A nanobody on a charged and greasy face of an immunity 50 family protein

The target is an immunity 50 family protein from Pseudomonas, and the binder is a nanobody. The chosen site poses a mixed problem. Exposed aromatic and aliphatic side chains need nonpolar cover, but acidic and basic residues are scattered among them, so a binder must bury grease and match charges at once. Exposed strands also offer backbone groups for hydrogen bonding.

Everything here is computed, not measured: the structures are models, and each verdict comes from how a structure prediction model rates the interface, not from a laboratory assay. Whether any of these designs really binds is unknown.

Target sequence: MKFWNELDGSVFLSKVFSTPVPINAIELFGVSIDNDKNNMTIGFDIDEVPDVIPEKWSRTKFNTCRLGLEFGEVRELSMKNIPTSSKLKVEIKKTENSYLVDISTGVSVIRFTAKFVFLRGPTVYFNAERL
Starting nanobody sequence: QVQLVESGGGLVQAGGSLRLSCAASGSSFRFLQMGWYRQAPGKERELVAAINDDDDTVYADSVKGRFTISRDNAKNTVYLQMNSLKPEDTAVYYCNFQGLSSSRGSSRLYSYWGKGTPVTVSS

Co-folded model of the target and the binder:
């Protein structure tokens, strides 16, 4: 998959960007695993910033776009060296009945398969660390 | 199993108003989003409006300012208030529901469509 716009739940993303948003590097801020329900959620910021401003954001100062992914029926989860402030490369490959997910850098790895994926967001906020 | 019941369609004169509702029943699931779509004869189904579990909304450009989507969490119901209706709004209106049903060892995404409610706007 090449664009966040290809995922279920992306209708909201598509309305605030004039062009498709590439799946590329993310700045990870949260990982949540529900082992009882076999569900995983990640929260992250992307480099791209919305360029089609809806009325609800017209009075909001922002420089950062935040997305989330919710994964169902997660299998073969491997996690190593989860960073607090590094960018990770994201690859999502759709197979016949599942998704292969690889979120990594040279020393950090989040790798798993999931049967379902749903895109959450976007939200926007002002991150002073980007100044 | 989820059932979607659409109501509120019908015949109305241009400039008039209708309120569509879509009720989801028969399951325990977490609401992720719901949308209204429409299909006129000979045309593709198009998004009209959508709302998610954070109450964020999106609208097609052709309906912005005239239509309002809202929801009632207690009833698992989504509404489409359609004002200043035009003959171009004539279509069958469908609701689509996306939700997450979870049990021990499984979380599944469900996507359900209503059967559609016809709306005719006469000039």
């Amino acid at each position: 998959m090449k664009f966040w716009n290809e995922l279920d739940g992306s209708v909201f993303l598509s309305k605030v960007f004039s062009t498709p948003v590439p799946i590329n590097a993310i700045e990870l801020f949260g990982v949540s695993i529900d082992n009882d329900k076999n569900n995983m959620t990640i929260g992250f910021d992307i480099d791209e910033v919305p360029d089609v401003i809806p009325e609800k954001w017209s009075r909001t100062k922002f420089n950062t776009c935040r997305l989330g992914l919710e994964f169902g029926e997660v299998r073969e989860l491997s996690m190593k060296n989860i960073p607090t402030s590094s960018k990770l490369k994201v690859e999502i490959k759709k197979t016949e009945n599942s998704y292969l997910v690889d979120i990594s850098t040279g020393v950090s790895v989040i790798r798993f398969t999931a049967k379902f994926v749903f895109l959450r967001g976007p939200t926007v906020y002002f991150n002073a660390e980007r100044l | 199993q989820v059932q979607l019941v659409e109501s509120g369609g019908g015949l109305v004169q241009a400039g008039g108003s209708l309120r569509l509702s879509c009720a989801a029943s028969g399951s325990s699931f977490r609401f992720l989003q719901m949308g209204w779509y429409r299909q006129a004869p000979g045309k593709e189904r198009e998004l009209v409006a959508a709302i998610n579990d954070d109450d964020d909304t999106v609208y097609a450009d052709s309906v912005k300012g005239r239509f309002t989507i809202s929801r009632d969490n207690a009833k698992n119901t989504v509404y489409l208030q359609m004002n200043s209706l035009k003959p171009e709004d004539t279509a069958v209106y469908y609701c689509n529901f996306q939700g997450l049903s979870s049990s021990r060892g499984s979380s599944r995404l469900y996507s359900y469509w209503g059967k559609g409610t016809p709306v005719t706007v006469s000039s």

Residues are numbered sequentially along each chain, not by an antibody scheme. In the starting model, the first binding loop (CDR1) brings Arg30 to the target's Glu70 and Leu32 to its Phe118. CDR2 covers the target's Phe12 and pairs its own acids with Arg120 and Lys56. CDR3 runs along the target's Asp36 and Lys37, and its Leu109 reaches Asp8, Phe116 and Phe118.

Round 1 makes one mutation in CDR3, Gly105 to Val. It is predicted to bind worse, so the starting design stays the best design so far. Gly105 forms a backbone-to-backbone hydrogen bond with the target's Asp36. Val105 loses it and only grazes Asp36, Lys37 and Asn38. The lost bond may contribute to the drop, though the contacts cannot show how much.

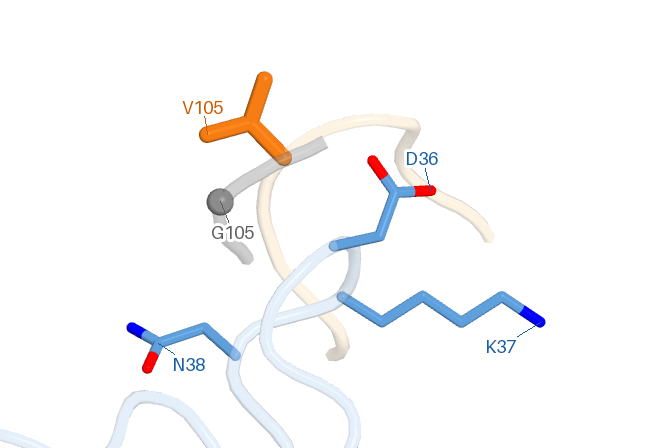
Gly105 to Val in close-up, with the old side chain in gray, the new one in orange and the target's Asp36, Lys37 and Asn38 in blue. Here and below, any dashes link polar atoms that lie close in one sampled model; a bond that most other predictions lack is treated as absent in the text.

Round 2 tests Asp54 to Glu in CDR2. Predicted binding is about the same, and the mutation is not carried forward. Asp54 has only a light contact with the target's Arg120, and Glu54 has no lasting contact at all. Both side chains are negatively charged, and so little was at stake here that a neutral result is unsurprising.

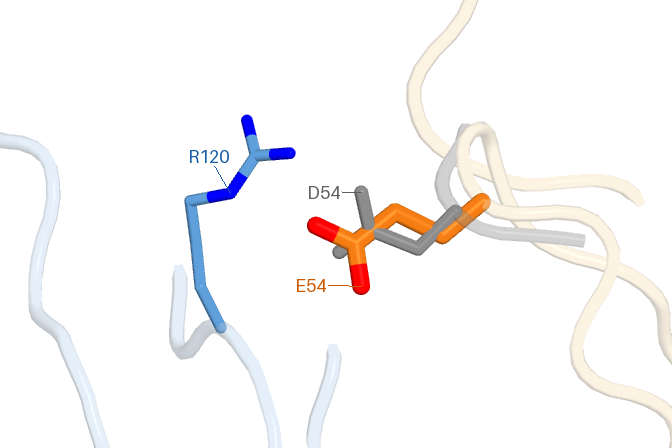
Asp54 to Glu, shown beside the target's Arg120.

Round 3 combines Asp56 to Ser in CDR2 with Ser103 to Asn in CDR3. The pair is predicted to bind much worse and is dropped. Asp56 lies against the target's Phe12 and forms a salt bridge with its Lys56, while Ser103 only brushes Asp36 and Lys37. With both changed, the model no longer places the nanobody reliably, so the new contacts cannot be read. Serine has no charge to offer Lys56, which probably matters, but the two mutations are not separated.

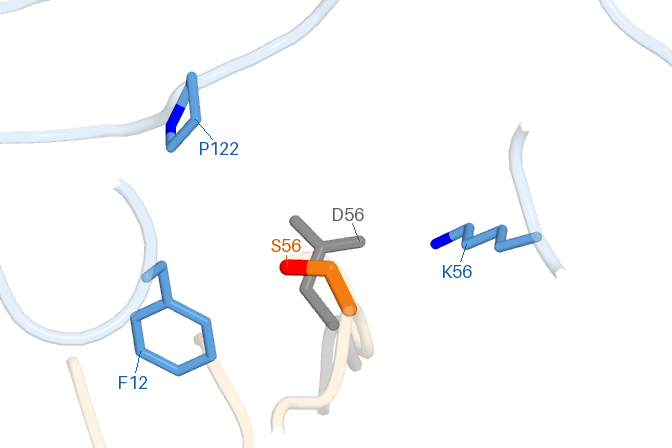
Asp56 to Ser, with the target's Phe12, Lys56 and Pro122.

Round 4 makes three mutations: Asn52 to Phe and Val58 to Leu in CDR2, and Arg104 to Asn in CDR3. Together they are expected to hurt binding badly, and the best design so far is unchanged. Before the change, Asn52 rests on the target's Phe12, Val58 touches Phe12 and Lys15, and Arg104 forms a salt bridge with Asp36. Again the model finds no dependable placement. Asparagine cannot replace arginine's positive charge, but the larger side chains at 52 and 58 could equally be responsible.

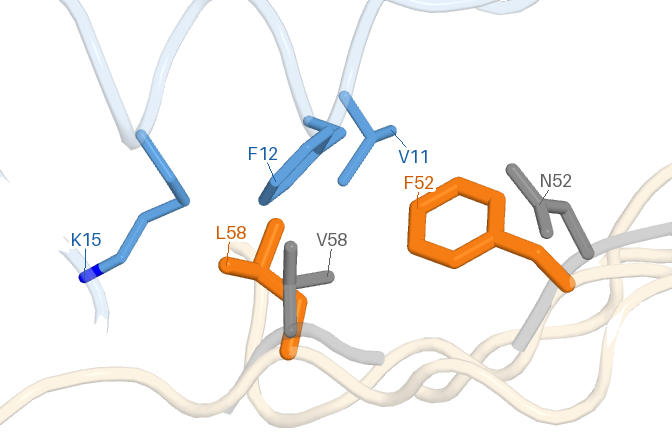
Asn52 to Phe and Val58 to Leu, with the target's Val11, Phe12 and Lys15.

Round 5 changes Val58 alone, to Lys. This single mutation is predicted to bind much worse and is rejected. Val58 sits against the target's Phe12 and Lys15, and once it is lysine the placement of the whole nanobody becomes unreliable. The likely reason is charge: the mutation puts a positive side chain where a nonpolar one had been, close to the target's own Lys15.

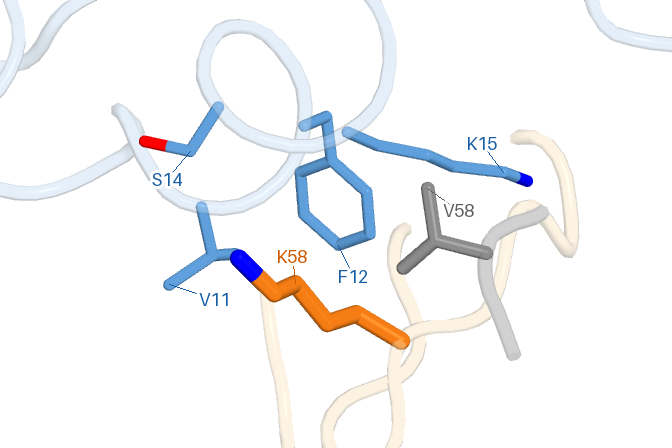
Val58 to Lys, with the target's Val11, Phe12, Ser14 and Lys15.

Round 6 turns to CDR1, with Gln33 to His. It is predicted to bind worse, and Gln33 is kept. Glutamine touches two aromatic residues of the target, Phe12 and Phe118, whereas His33 keeps only Phe12. The lost contact with Phe118 is a plausible cause of the decline.

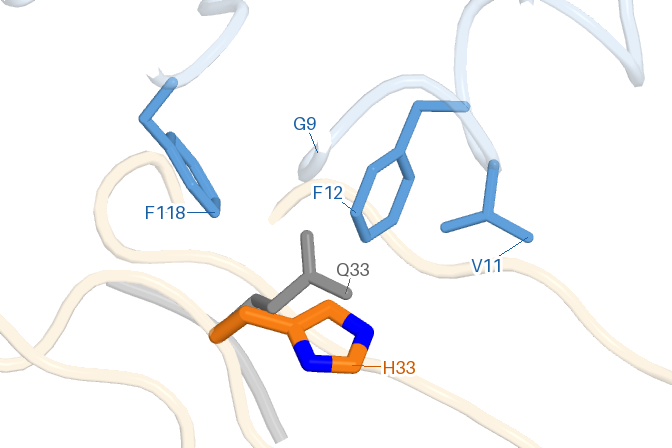
Gln33 to His, with the target's Gly9, Val11, Phe12 and Phe118.

Round 7 pairs two CDR3 mutations, Arg104 to Ser and Ser106 to Gly. The result is expected to hurt binding, so neither is kept. Arg104 gives up its salt bridge with the target's Asp36. Ser106 loses a backbone pairing with Lys37 and a hydrogen bond to Glu73. Nearby, Ser102, Gly105 and Leu109 each lose a contact too, and a new salt bridge between the nanobody's Asp61 and the target's Lys15 does not make up for it. Losing the arginine's charge opposite Asp36 probably contributes, but its share cannot be separated from that of Gly106.

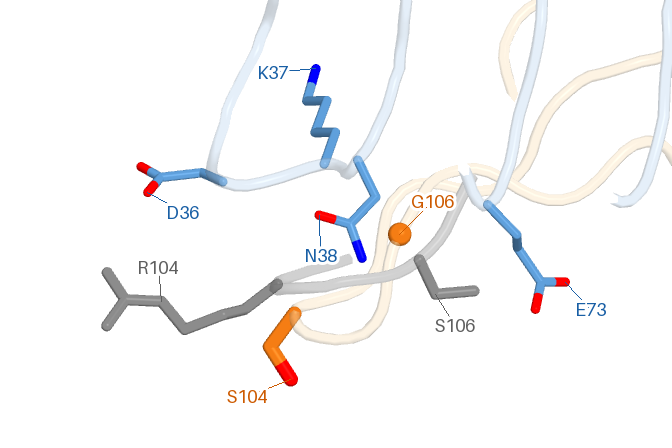
Arg104 to Ser and Ser106 to Gly, with the target's Asp36, Lys37, Asn38 and Glu73.

Round 8 returns to position 105, this time with Gly105 to Asp. Predicted binding is about the same, and the best design so far stands. The backbone bond to the target's Asp36 disappears and Asp105 has no steady contact, but the nanobody is also modelled in a different placement. The contacts do not explain why the prediction holds level.

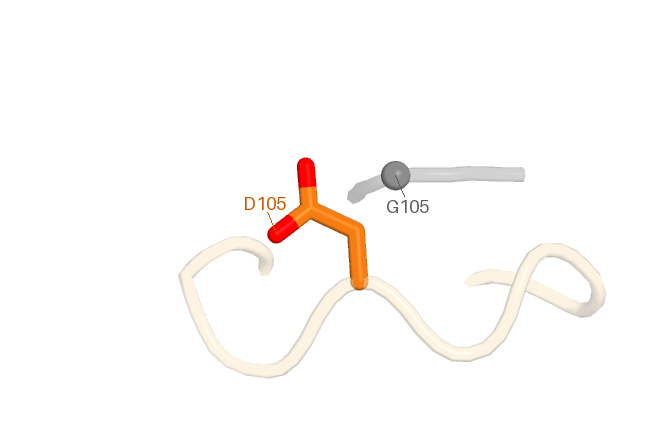
Gly105 to Asp, with the old binder laid onto the new placement and no target residue close enough to be drawn.

Round 9 makes a small trim in CDR3, Leu100 to Val. It is predicted to bind better and becomes the best design so far. Leu100 only skims the target's Asn39 and Glu70, while Val100 rests against Phe116. In exchange, Asp56 loses its contact with Phe12 and Arg108 its salt bridge with Glu73. A nonpolar side chain meeting an aromatic one is a reasonable explanation for the gain.

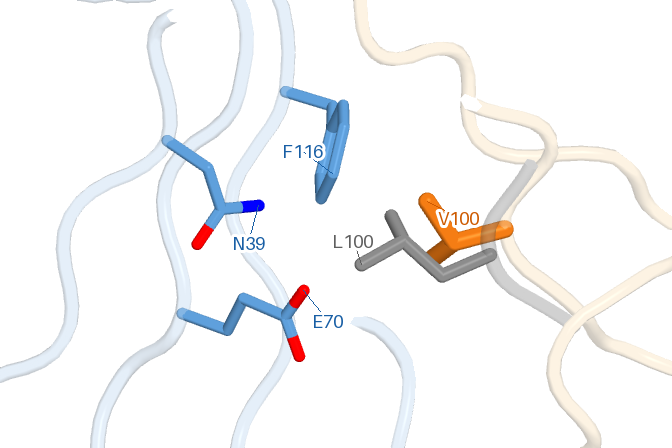
Leu100 to Val, with the target's Asn39, Glu70 and Phe116.

Round 10 builds on Val100 with three mutations: Gln33 to Asn in CDR1, Tyr59 to Trp in CDR2 and Gly105 to Ile in CDR3. The set is predicted to bind much worse and is discarded. Asn33 keeps Phe12 but loses Phe118, as His33 did. Trp59 makes a backbone hydrogen bond to the target's Lys15, and Ile105 swaps the pairing with Asp36 for a faint touch on Glu73. Arg30 also loses its salt bridge with Glu70. That lost charge pairing may weigh heavily, but no single mutation can be blamed.

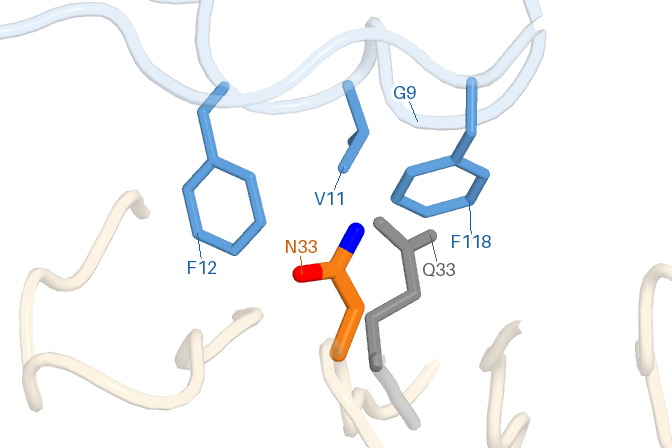
Gln33 to Asn, with the target's Gly9, Val11, Phe12 and Phe118.

Round 11 changes two residues near the end of CDR3, Arg108 to Lys and Ser111 to Thr. Together they are expected to help, and both are carried forward. Lys108 has the same light contact with the target's Glu73 and Phe116 that Arg108 had, and residue 111 touches nothing before or after. The differences lie elsewhere: Ser106 and Ser107 now pair through their backbones with Lys37, and Asp56 regains Phe12, while Ser107 leaves Phe116. Lysine preserves the positive charge, but the contacts do not show which mutation brings the improvement.

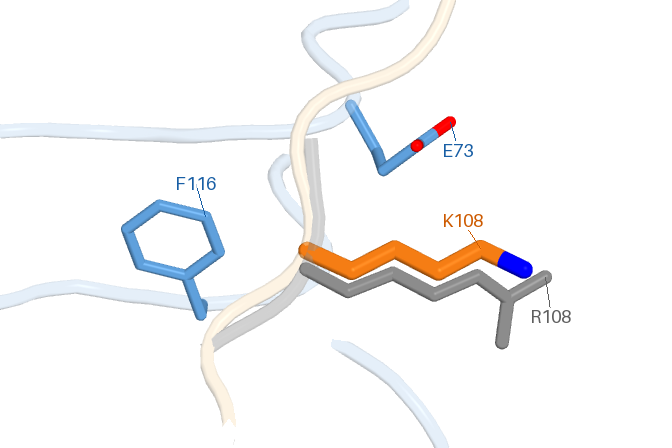
Arg108 to Lys, with the target's Glu73 and Phe116.

Round 12 tries Gly105 to Val once more, now alongside Val100, Lys108 and Thr111. This time predicted binding is about the same, and glycine stays for now. The backbone bond to the target's Asp36 is lost again, along with the bonds from Ser106 and Ser107 to Lys37. Others appear: the Ser102 side chain bonds to the backbone of Lys37, and Arg104 lies against Asp36 while its backbone bonds to Asn38. The new contacts probably offset the old, which suggests that the cost of valine depends on the surrounding loop.

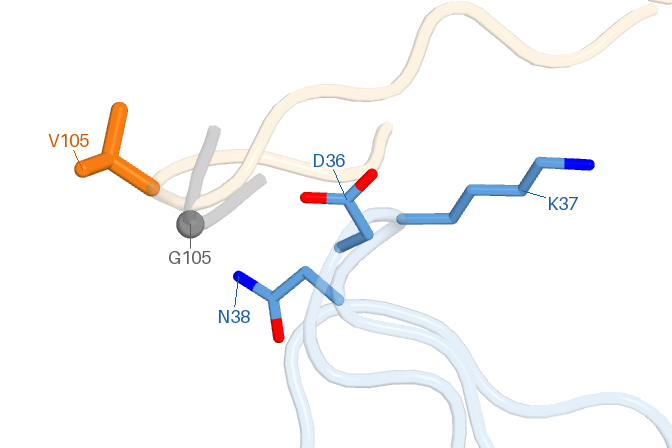
Gly105 to Val in the updated design, with the target's Asp36, Lys37 and Asn38.

Round 13 combines Val100 to Asn with Gly105 to Arg, both in CDR3. The pair is predicted to bind much worse and is not kept. Asn100 gains a hydrogen bond to the target's Glu70 but gives up Phe116. Arg105 keeps the backbone pairing with Asp36, yet the bonds from Ser106 and Ser107 to Lys37 vanish. Those same bonds were lost in the previous round without a penalty, so they are unlikely to be the whole story. Replacing a nonpolar side chain with a polar one beside Phe116 may matter, though Arg105 could share the blame.

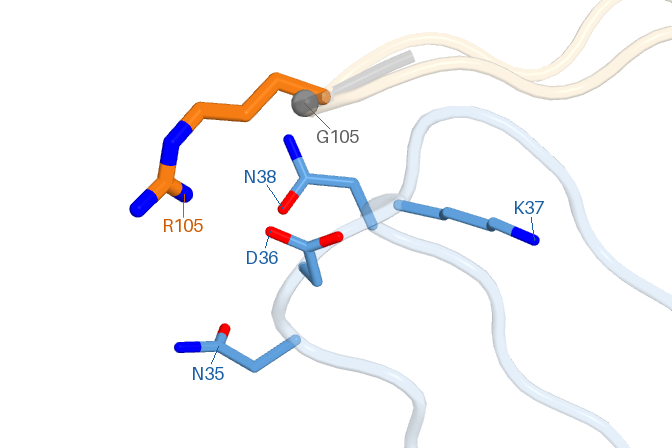
Gly105 to Arg, with the target's Asn35, Asp36, Lys37 and Asn38.

Round 14 joins three mutations: Phe29 to Ala in CDR1, and Gly105 to Val and Tyr110 to Glu in CDR3. The combination is predicted to bind better and becomes the best design so far. Residues 29 and 110 have no steady contact with the target in either version. Val105 again trades the backbone pairings for lighter contacts, Ser102 bonds to the backbone of Lys37, and Asp54 now forms a salt bridge with Arg120. Because Val105 alone was neutral in this same background, the gain seems to need Ala29, Glu110 or the combination. The contacts do not say which.

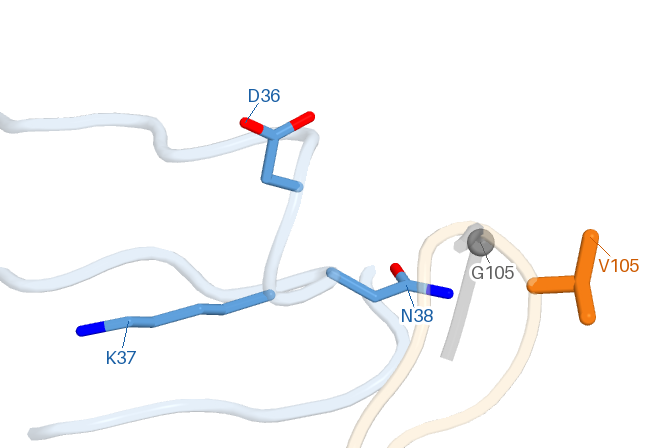
Gly105 to Val as part of the triple change, with the target's Asp36, Lys37 and Asn38.

Round 15 tests Gln33 to Leu in CDR1, Asp55 to Gly in CDR2 and Ser103 to Thr in CDR3. Predicted binding is about the same, and none is adopted. In the current design, Gln33 touches only the target's Phe12, and Leu33 does likewise. Position 55 touches nothing, and Thr103 keeps the slight contacts of Ser103. The backbone of Val105 gains a bond to Asn38 while Ser106 loses its bond to Glu73, a roughly even exchange.

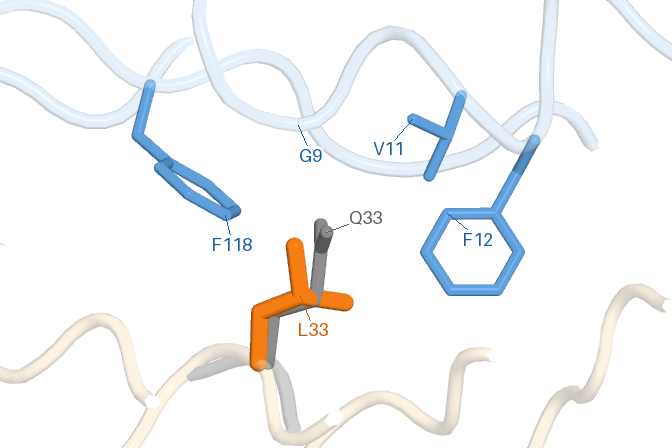
Gln33 to Leu, with the target's Gly9, Val11, Phe12 and Phe118.

Round 16 changes three CDR3 residues: Val100 to Ala, Arg104 to Ser and Val105 to Glu. The set is expected to hurt binding badly and is dropped. All three positions lose their contacts, including Val100 against the target's Phe116 and the Arg104 salt bridge with Asp36. The nanobody shifts, and the salt bridges from Arg30 to Glu70 and from Asp54 to Arg120 go too. Losing both nonpolar cover and a matched charge is a likely cause, but the three mutations cannot be ranked.

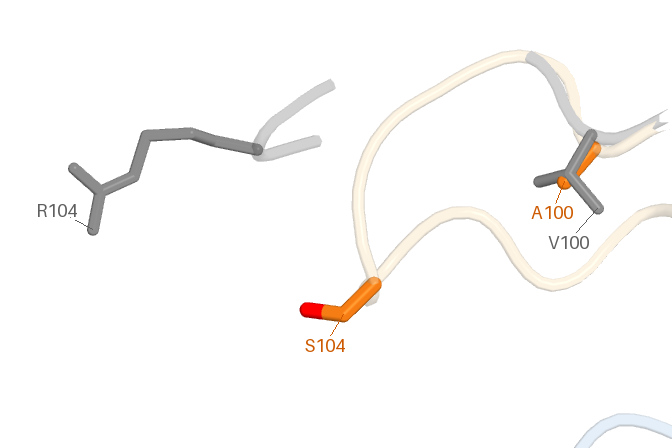
Val100 to Ala and Arg104 to Ser, with the old binder laid onto the new placement and no target residue close enough to be drawn.

Round 17 takes Ser103 to Thr by itself. Predicted binding does not change appreciably, and serine remains. Thr103 brushes the same target residues, Asp36, Lys37 and Asn38, and the backbone of Val105 gains a bond to Asn38. Serine and threonine are both small and polar, which fits the flat result.

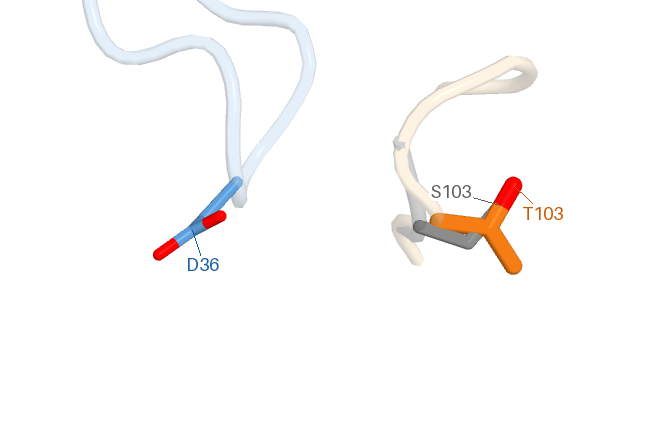
Ser103 to Thr, with the target's Asp36.

Round 18 pairs Leu32 to Gly in CDR1 with Asp53 to Glu in CDR2. The pair is predicted to bind much worse and is rejected. Glu53 keeps the salt bridge with the target's Arg120, but Gly32 hardly meets Phe118, where Leu32 had lain firmly, and Asp54 loses its own salt bridge with Arg120. Glycine has no side chain to cover an aromatic ring, so the loss at position 32 is the likelier cause, though the pair was not split.

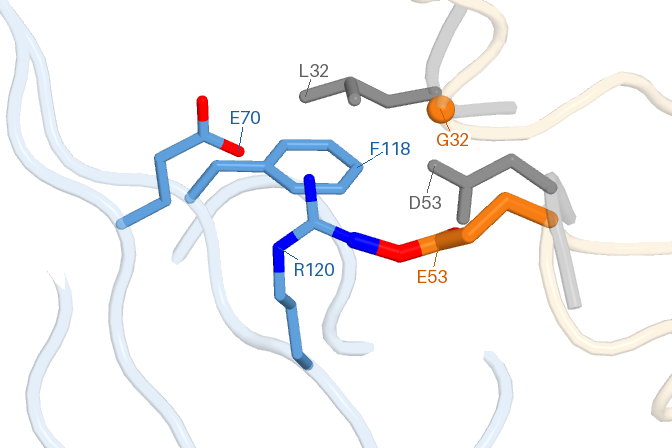
Leu32 to Gly and Asp53 to Glu, with the target's Glu70, Phe118 and Arg120.

The overall best is therefore the design from round 14, which is predicted to bind much better than the starting nanobody. It differs from it by Ala29, Val100, Val105, Lys108, Glu110 and Thr111.

Final nanobody sequence: QVQLVESGGGLVQAGGSLRLSCAASGSSARFLQMGWYRQAPGKERELVAAINDDDDTVYADSVKGRFTISRDNAKNTVYLQMNSLKPEDTAVYYCNFQGVSSSRVSSKLETYWGKGTPVTVSS

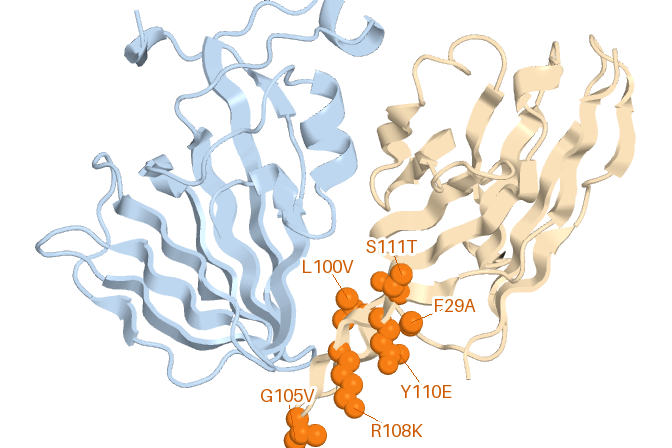
The whole final complex, with the target in pale blue, the binder in pale orange and the side chains that differ from the start as orange spheres.

What the predictions favor at this site is nonpolar cover framed by matched charges. Position 58 wants a modest nonpolar side chain against the target's Phe12 and Lys15. Lysine there is costly on its own, while leucine was tested only in company. Position 100 favors valine, beside Phe116; asparagine and alanine appeared only in losing combinations. Leu32 appears valuable over Phe118. At position 33, glutamine is the safe choice: histidine hurts, and leucine is tolerated in the later design.

Charges should oppose those of the target. Arg30 faces Glu70, Arg104 faces Asp36, Asp53 and Asp54 face Arg120, and Asp56 faces Lys56. Every set that removed Arg104 or Asp56 fared worse, though never in isolation. Position 105 depends on context: valine hurts at first, is neutral later and belongs to the best design. Position 103 accepts serine or threonine. The benefits of Lys108 with Thr111, and of Ala29 with Glu110, remain shared and unexplained. The main things to avoid are a positive charge near Lys15, polar replacements beside the phenylalanines, and the loss of a charge that already has its partner.